# Fitting a helical minibinder to a sigma factor surface

A protein surface that mixes exposed hydrocarbon with charged side chains poses two problems at once: a binder must cover the greasy part while leaving each nearby charge a partner or access to water. The site considered here, on a sigma-70 family RNA polymerase sigma factor, is such a surface.

The target sequence, which may be a single domain, is: MTGREYLYLIRNTDLNIRCKEREVFRLRQDIMSLQAIDYSKDRVSGGEPITIADKVAELDAVTEELMKEWSKYLREREYARFLIEQLKSPKQRVVLIDRYINGCTWEKVAELVNCSRQNIHNLHKRAIGNFEEIYKKVAII

The starting binder, 63 residues long, is: SEELKKLYKKLKELFKKIEELIEKYSKASKKDQAEIFAQIQETRKEFFETFDEYMKVKEKENQ

Structure prediction before any mutation:
Amino acid sequence: MTGREYLYLIRNTDLNIRCKEREVFRLRQDIMSLQAIDYSKDRVSGGEPITIADKVAELDAVTEELMKEWSKYLREREYARFLIEQLKSPKQRVVLIDRYINGCTWEKVAELVNCSRQNIHNLHKRAIGNFEEIYKKVAII
Amino acid sequence: SEELKKLYKKLKELFKKIEELIEKYSKASKKDQAEIFAQIQETRKEFFETFDEYMKVKEKENQ
Repeated sequence: MTGREYLYLIRNTDLNIRCKEREVFRLRQDIMSLQAIDYSKDRVSGGEPITIADKVAELDAVTEELMKEWSKYLREREYARFLIEQLKSPKQRVVLIDRYINGCTWEKVAELVNCSRQNIHNLHKRAIGNFEEIYKKVAII
Repeated sequence: SEELKKLYKKLKELFKKIEELIEKYSKASKKDQAEIFAQIQETRKEFFETFDEYMKVKEKENQ
């Protein structure tokens, strides 16, 4: 795996985690709604009386997967942050941190470093090249 | 925290030592390269062990 591929993986994993967080939030809202109905009525006609239990079990499973994925992601993100911080150029550090760690769009990154879209492309290309040299020093086991 | 700062400083020192050893390896005779390579491997091991400790402390402080 190249350093560029590693940074891309970090950004994509963040997006996937955010999706799972939204799923957890939705499941919690569903459970709260079912609890309100359950207190106003004694039972569900024609169905299983364990619908809330099924939703709680689903929430527990998704939450466990989220926590496991979050722990792995946190370690990898902090490792990537450490490696980026070894770059000598402050602007290169900012571009890679904001793009791949903070999840910014290219438009936002350009704004934060006060650079044109064209200059951001060139700065990013140089930053990735320097990052690859850093990544190689500790990636070979 | 002071513990995280100490561990991070150690990570930077180990990373710098890895860089210096790699340069030394590239300039060394074949006779000396085997020992330098063993030092690189040992230093990389210490780096990753230190990083795992850093993450443990960081996770505890985020509870």

On the target, Tyr79, Phe82, Ile134 and Val138 form a hydrophobic patch bordered by Arg75, Glu78, Glu85 and Lys137. The binder meets it with two helices. Below, residues numbered up to 63 belong to the binder, and all higher numbers to the target.

Every effect described comes from a prediction of the interface, so structures and outcomes alike are computed rather than measured. Each round is compared with the parent sequence, the best design so far, and mutations carry forward only when they improve on it.

## Round 1: E19D, R44Q, D52Y

Glu19 on helix 1 forms a salt bridge with target Lys137. On helix 2, Arg44 hydrogen-bonds to the backbone of Lys137 and Ile140, and Asp52 pairs with Arg75. Mutating all three brings a predicted loss. The variant has no reliable placement, perhaps because both salt bridges are disturbed together.

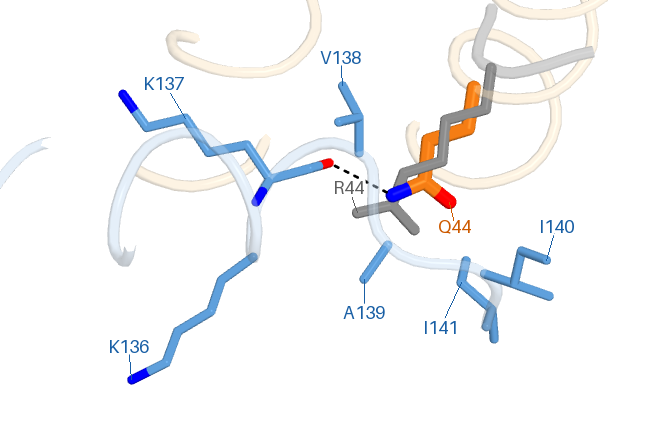
R44Q beside target Lys137 and Ile140, with the old side chain gray, the new one orange and target residues blue. Each close-up shows one of several predicted models, with close polar atoms joined by dashes; a bond that most other predictions lack is treated as absent in the text.

## Round 2: R44E, F48L

Arg44 reaches the target backbone, while Phe48, one helical turn along, rests against Tyr79 and Val138. The modelled interface deteriorates sharply, and its geometry becomes uncertain. Glutamate cannot donate arginine's hydrogen bonds and leucine lacks a flat ring, so either could be responsible.

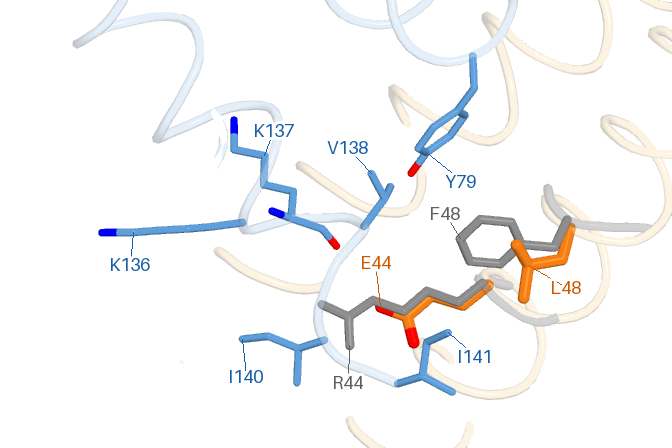
R44E and F48L overlaid on the parent complex, near target Tyr79, Lys137 and Val138.

## Round 3: K12R, F47A, F51H

Lys12 on helix 1 lies against target Phe82. From helix 2, Phe47 touches Tyr79, Phe82 and Val138, and Phe51 covers Arg75, Glu78 and Tyr79. The predicted loss is large, with no dependable docking. Removing one central ring and making another polar probably leaves the patch poorly covered.

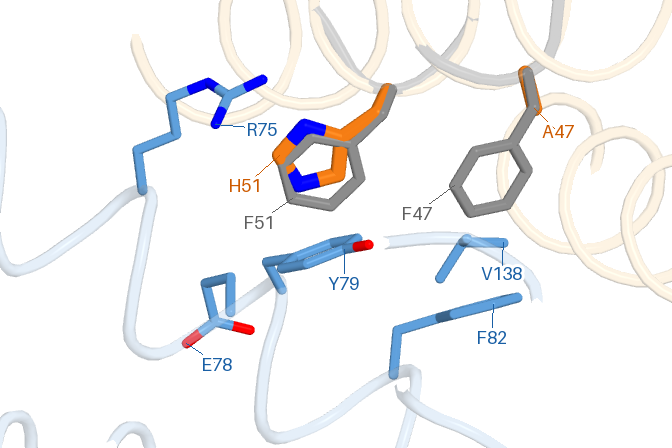
F47A and F51H overlaid on the parent complex, with target Arg75, Glu78, Tyr79, Phe82 and Val138.

## Round 4: F47I, K58N

Phe47 sits on the hydrophobic patch, and Lys58, late in helix 2, pairs with target Glu78. The modelled interaction gets much weaker, and new contacts cannot be assigned. Branched isoleucine may fit poorly where a ring lay, although asparagine also gives up a charge.

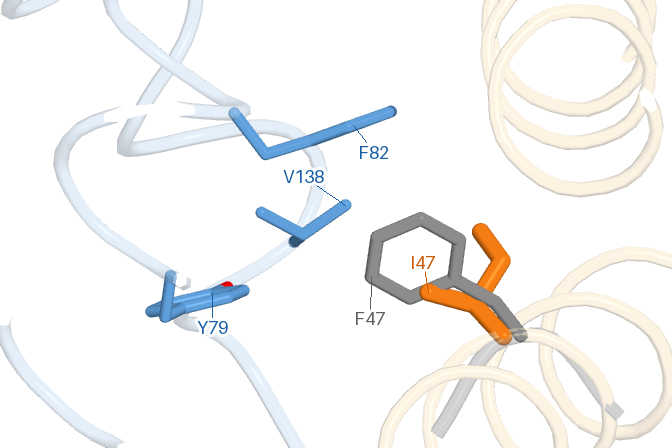
F47I overlaid on the parent complex, among target Tyr79, Phe82 and Val138.

## Round 5: L11I, E19R

On helix 1, Leu11 touches target Phe82 and Glu19 pairs with Lys137. A large predicted loss follows, leaving the binder's position unclear. Arginine would face another positive charge, making repulsion a plausible cause, but its effect is not separated from isoleucine's.

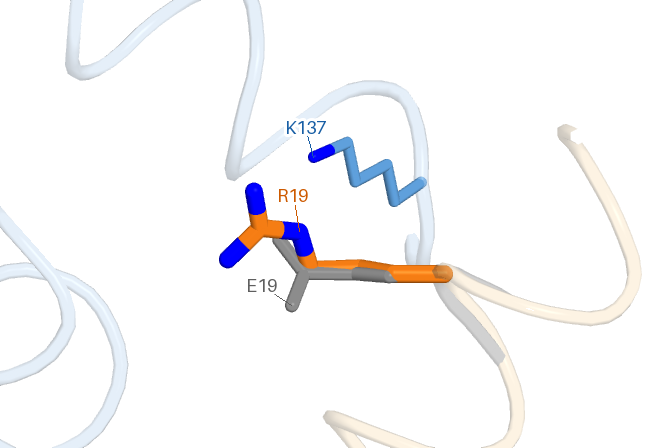
E19R overlaid on the parent complex, beside target Lys137.

## Round 6: F15Q, D52N

Phe15 on helix 1 nestles among target Phe82, Gln86, Ile134, Lys137 and Val138, while Asp52 pairs with Arg75. With amides at both positions, the modelled interface deteriorates badly. No trustworthy arrangement emerges, and glutamine is probably a poor substitute for so enclosed a ring.

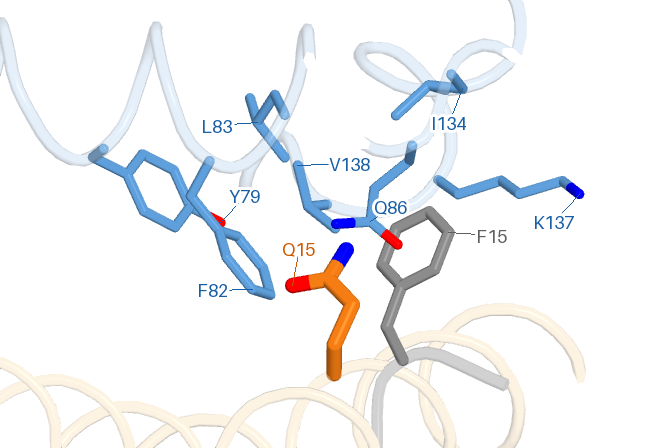
F15Q among target Phe82, Gln86, Ile134, Lys137 and Val138.

## Round 7: L11E, F15H, I22V

Along one face of helix 1, Leu11 meets target Phe82, Phe15 spans the patch and Ile22 touches Lys137. The result is a heavy predicted loss without a settled complex. Burying a carboxylate and a polar ring against hydrocarbon would strip them of water with little in return.

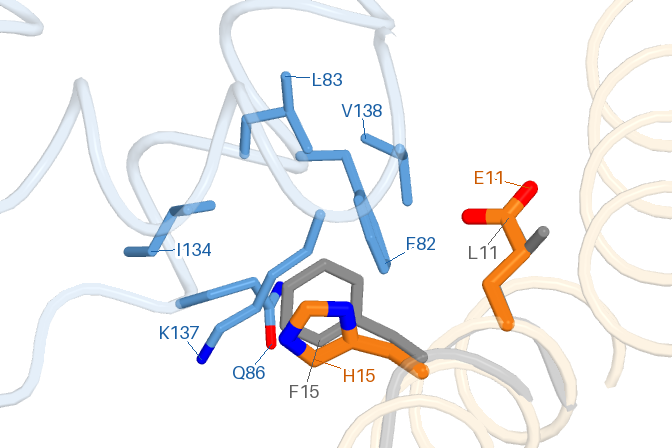
L11E and F15H overlaid on the parent complex, near target Phe82, Ile134 and Val138.

## Round 8: E19L, F51Y

Glu19 offsets the charge of target Lys137, and Phe51 lies across Arg75, Glu78 and Tyr79. The modelled interaction becomes far weaker, and the docking is unresolved. Leucine cannot form the salt bridge, while tyrosine's added hydroxyl may crowd its neighbours.

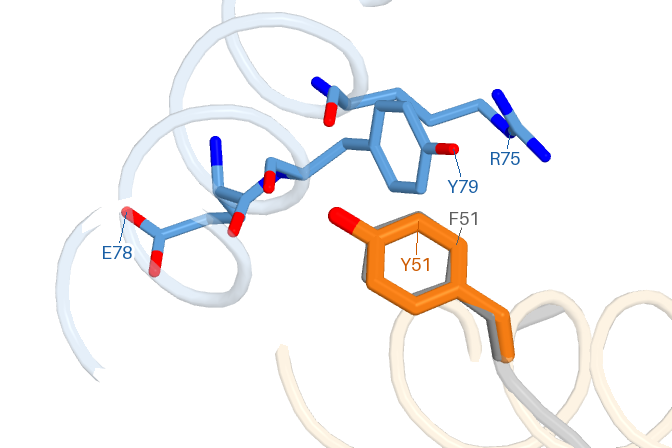
F51Y overlaid on the parent complex, against target Arg75, Glu78 and Tyr79.

## Round 9: K9E, K12G, I22F

On helix 1, Lys9 has no lasting target contact, Lys12 leans on Phe82 and Ile22 on Lys137. The modelled interface improves, and all three mutations enter the parent sequence.

Phe22 now lies against Lys137, Gly12 only grazes Phe82, and Glu9 has no steady partner. Elsewhere, Phe48 gains contact with Ile140, and Lys58 loses its salt bridge to Glu78. The broad ring may cover the hydrocarbon stem of Lys137 better than isoleucine does, but the gain belongs to the three mutations jointly.

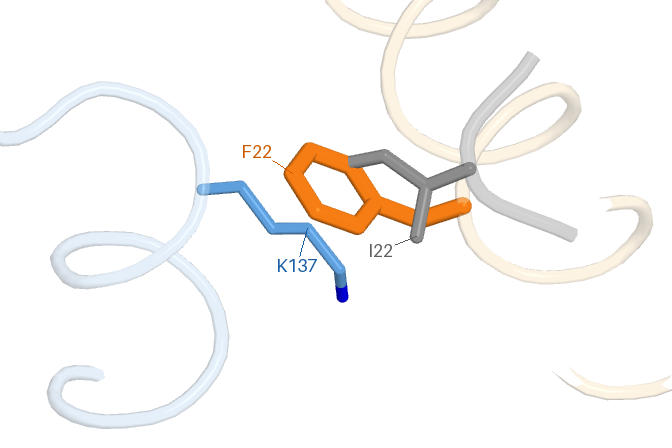
I22F beside target Lys137.

## Round 10: F22T, F48E

Phe22 rests on target Lys137, and Phe48 on Tyr79, Val138 and Ile140. Replacing both rings causes a large predicted loss, with no clear binding position. Threonine offers less surface, and glutamate probably suffers among largely nonpolar neighbours.

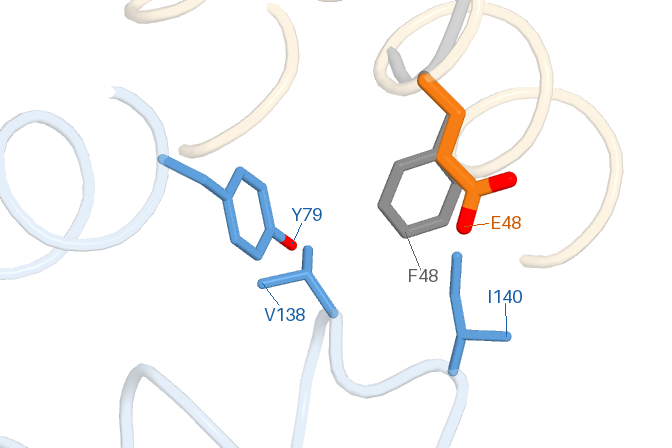
F48E overlaid on the parent complex, with target Tyr79, Val138 and Ile140.

## Round 11: L11Q, K58R

Leu11 contacts target Phe82, and Lys58 still touches Glu78. Here the modelled interaction weakens greatly, and the contacts become uncertain. Since arginine preserves the charge, suspicion falls mainly on placing polar glutamine against Phe82.

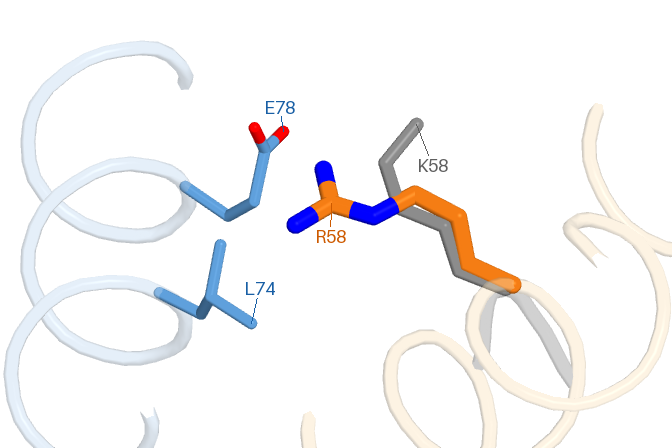
K58R overlaid on the parent complex, near target Leu74 and Glu78.

## Round 12: L11A, Y54F

Leu11 lies against target Phe82, whereas Tyr54 on helix 2 only brushes Glu78. The pair gives a predicted loss. Ala11 still reaches Phe82, Phe54 has no consistent partner, and Phe51 trades its contact with Arg75 for one with Phe82. Alanine may cover too little of the target ring, though the missing hydroxyl could also matter.

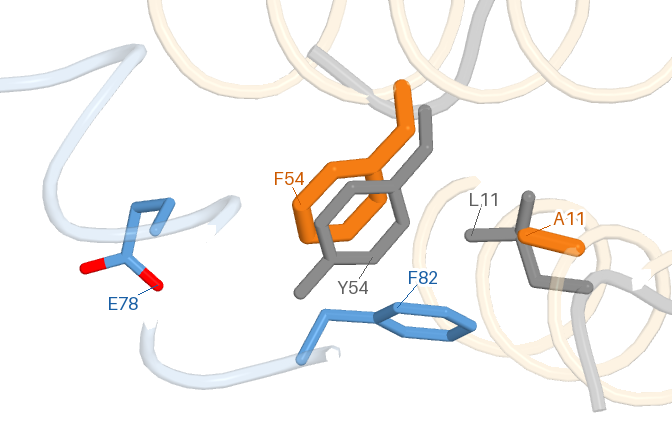
L11A and Y54F with target Glu78 and Phe82.

## Round 13: F47I, F51S

Phe47 and Phe51 together cover target Arg75, Glu78, Tyr79, Phe82 and Val138. The modelled interface deteriorates severely. The binder docks differently, with Ile47 against Trp70 and Ser51 skimming Met67 and Ser71, which suggests that the two rings help locate it on the original patch.

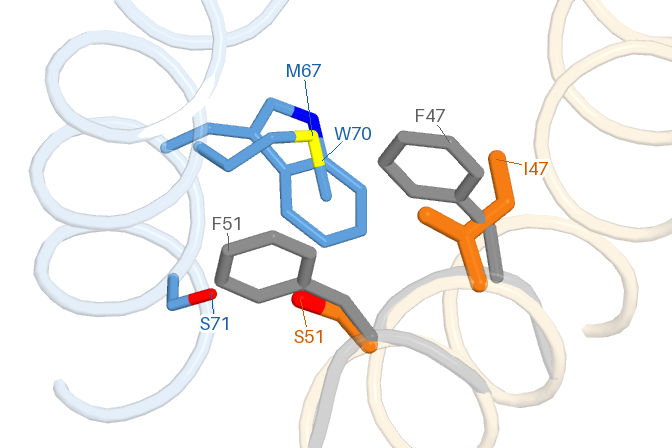
F47I and F51S with the two binders superimposed, near target Met67, Trp70 and Ser71.

## Round 14: Y8D, F48Q

Tyr8 on helix 1 touches target Phe82 and hydrogen-bonds to Glu85, while Phe48 meets Tyr79, Val138 and Ile140. The mutations produce a steep predicted loss and no credible placement. Two aromatic surfaces disappear, and aspartate may also repel Glu85.

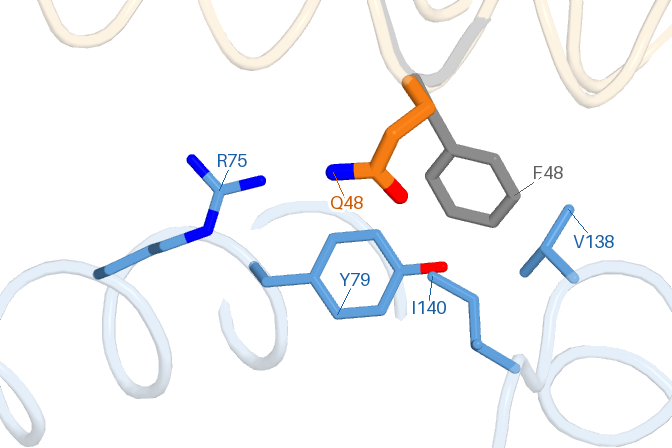
F48Q overlaid on the parent complex, near target Tyr79, Val138 and Ile140.

## Round 15: Y8R, F22Y

Tyr8 engages target Phe82 and Glu85, and Phe22 covers Lys137. The modelled interaction is much weaker, its geometry undefined. Arginine could in principle pair with Glu85, but may not replace a ring against Phe82. The new hydroxyl at position 22 is another possible cost.

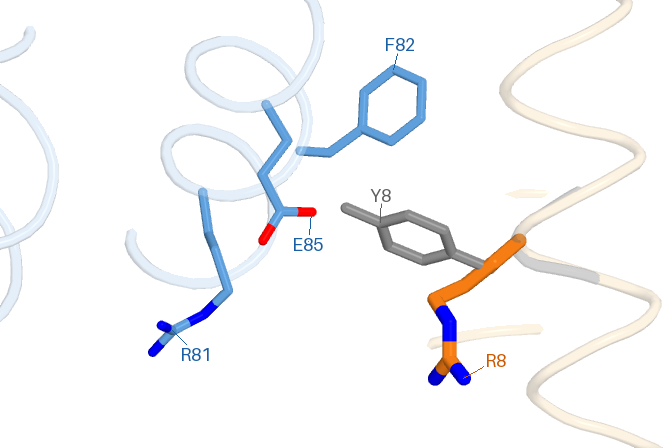
Y8R overlaid on the parent complex, with target Arg81, Phe82 and Glu85.

## Round 16: L11V, D52N

Leu11 touches target Phe82, and Asp52 forms a salt bridge with Arg75. The predicted outcome is essentially unchanged, so the parent sequence stands. Val11 keeps the Phe82 contact, Asn52 scarcely reaches Arg75, and Phe51 loses touch with that arginine. The salt bridge appears dispensable here, pointing to F15Q as the likelier cause of the loss in round 6.

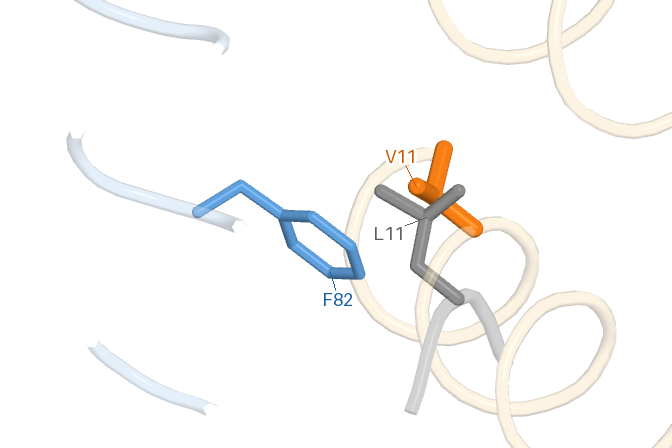
L11V beside target Phe82.

## Round 17: R44V, F48H

In this parent sequence, Arg44 hydrogen-bonds to the backbone of target Lys137 and Ala139, and Phe48 contacts Tyr79, Val138 and Ile140. The modelled interaction gets stronger, and both mutations carry forward.

Val44 rests on Val138. His48 lies against Tyr79 and hydrogen-bonds both to it and to the Val138 backbone. Elsewhere on helix 2, Phe37 gains contact with Ile140, Gln41 bonds to the Ile141 backbone, and Lys58 recovers its salt bridge with Glu78. Histidine plausibly suits this edge of the patch by combining a flat ring with polar atoms, although neither mutation is tested alone.

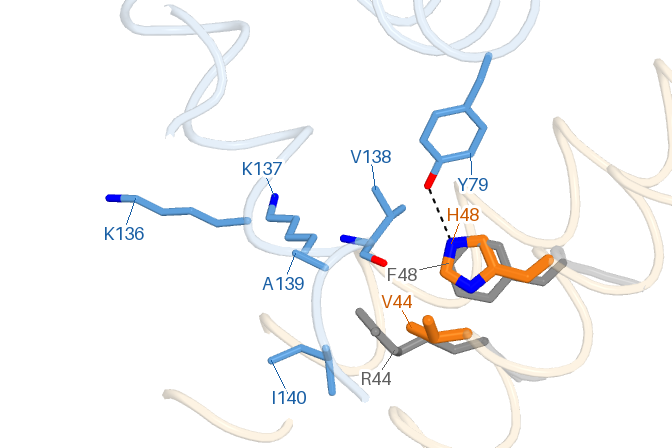
R44V and F48H with target Tyr79, Lys137, Val138, Ala139 and Ile140.

## Round 18: L11R, F47Y, H48A

Leu11 and Phe47 both touch target Phe82, and Phe47 shares Tyr79 and Val138 with His48. The predicted loss is severe, with no reliable complex to inspect. Likely costs include a charge and a hydroxyl on the hydrophobic patch, along with the removal of histidine's hydrogen bonds.

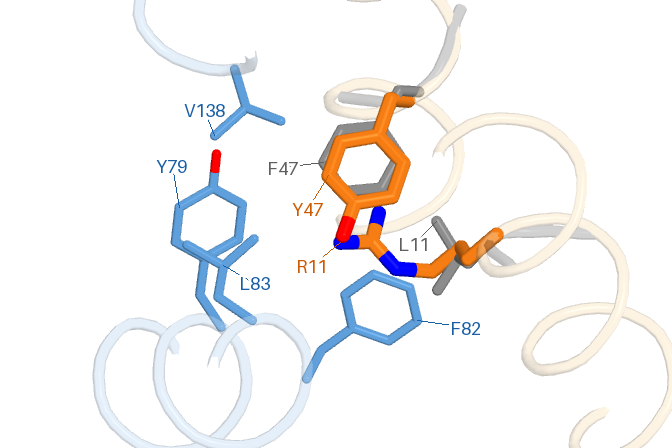
L11R and F47Y overlaid on the parent complex, with target Tyr79, Phe82, Leu83 and Val138.

## Round 19: F22D, M55R, K58H

Phe22 now touches target Lys137 and Ile140. On helix 2, Met55 lies across Arg75 and Glu78, and Lys58 pairs with Glu78. The modelled interface deteriorates greatly, and the binder's placement is uncertain. Possible new charge pairs apparently fail to repay the lost packing, and Arg55 may also repel Arg75.

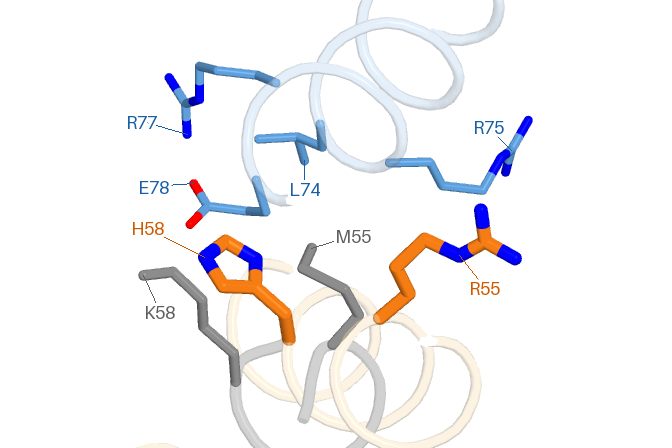
M55R and K58H near target Leu74, Arg75, Arg77 and Glu78.

## What this target wants from a binder

The best design comes from round 17 and carries K9E, K12G, I22F, R44V and F48H. Its interface is confidently modelled, and its predicted gain over the start is large.

Its sequence is: SEELKKLYEKLGELFKKIEELFEKYSKASKKDQAEIFAQIQETVKEFHETFDEYMKVKEKENQ

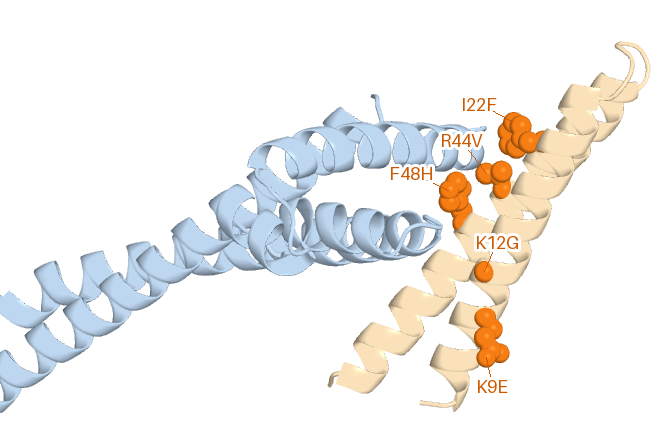
The final complex, with the target pale blue, the binder pale orange and side chains that differ from the start as orange spheres.

The predictions favor an aromatic core, with binder Phe15, Phe47 and Phe51 covering the patch around target Tyr79, Phe82 and Val138. Tyr8 and an aliphatic residue at position 11, leucine or possibly valine, complete the cover of Phe82.

Toward the edge, they favor Phe22 and acidic Glu19 beside target Lys137, and compact Val44 together with hydrogen-bonding His48 beside Val138. Phe37 and Gln41 extend the interface onto the target loop at Ile140 and Ile141. At the other end, Met55 and Lys58 meet Glu78, while the charge on Asp52 seems optional.

The predictions disfavor shrinking the central rings or making them polar, putting polar or charged groups at position 11, and placing a positive charge opposite Lys137. Because every round combines mutations, these preferences for individual positions remain inferences.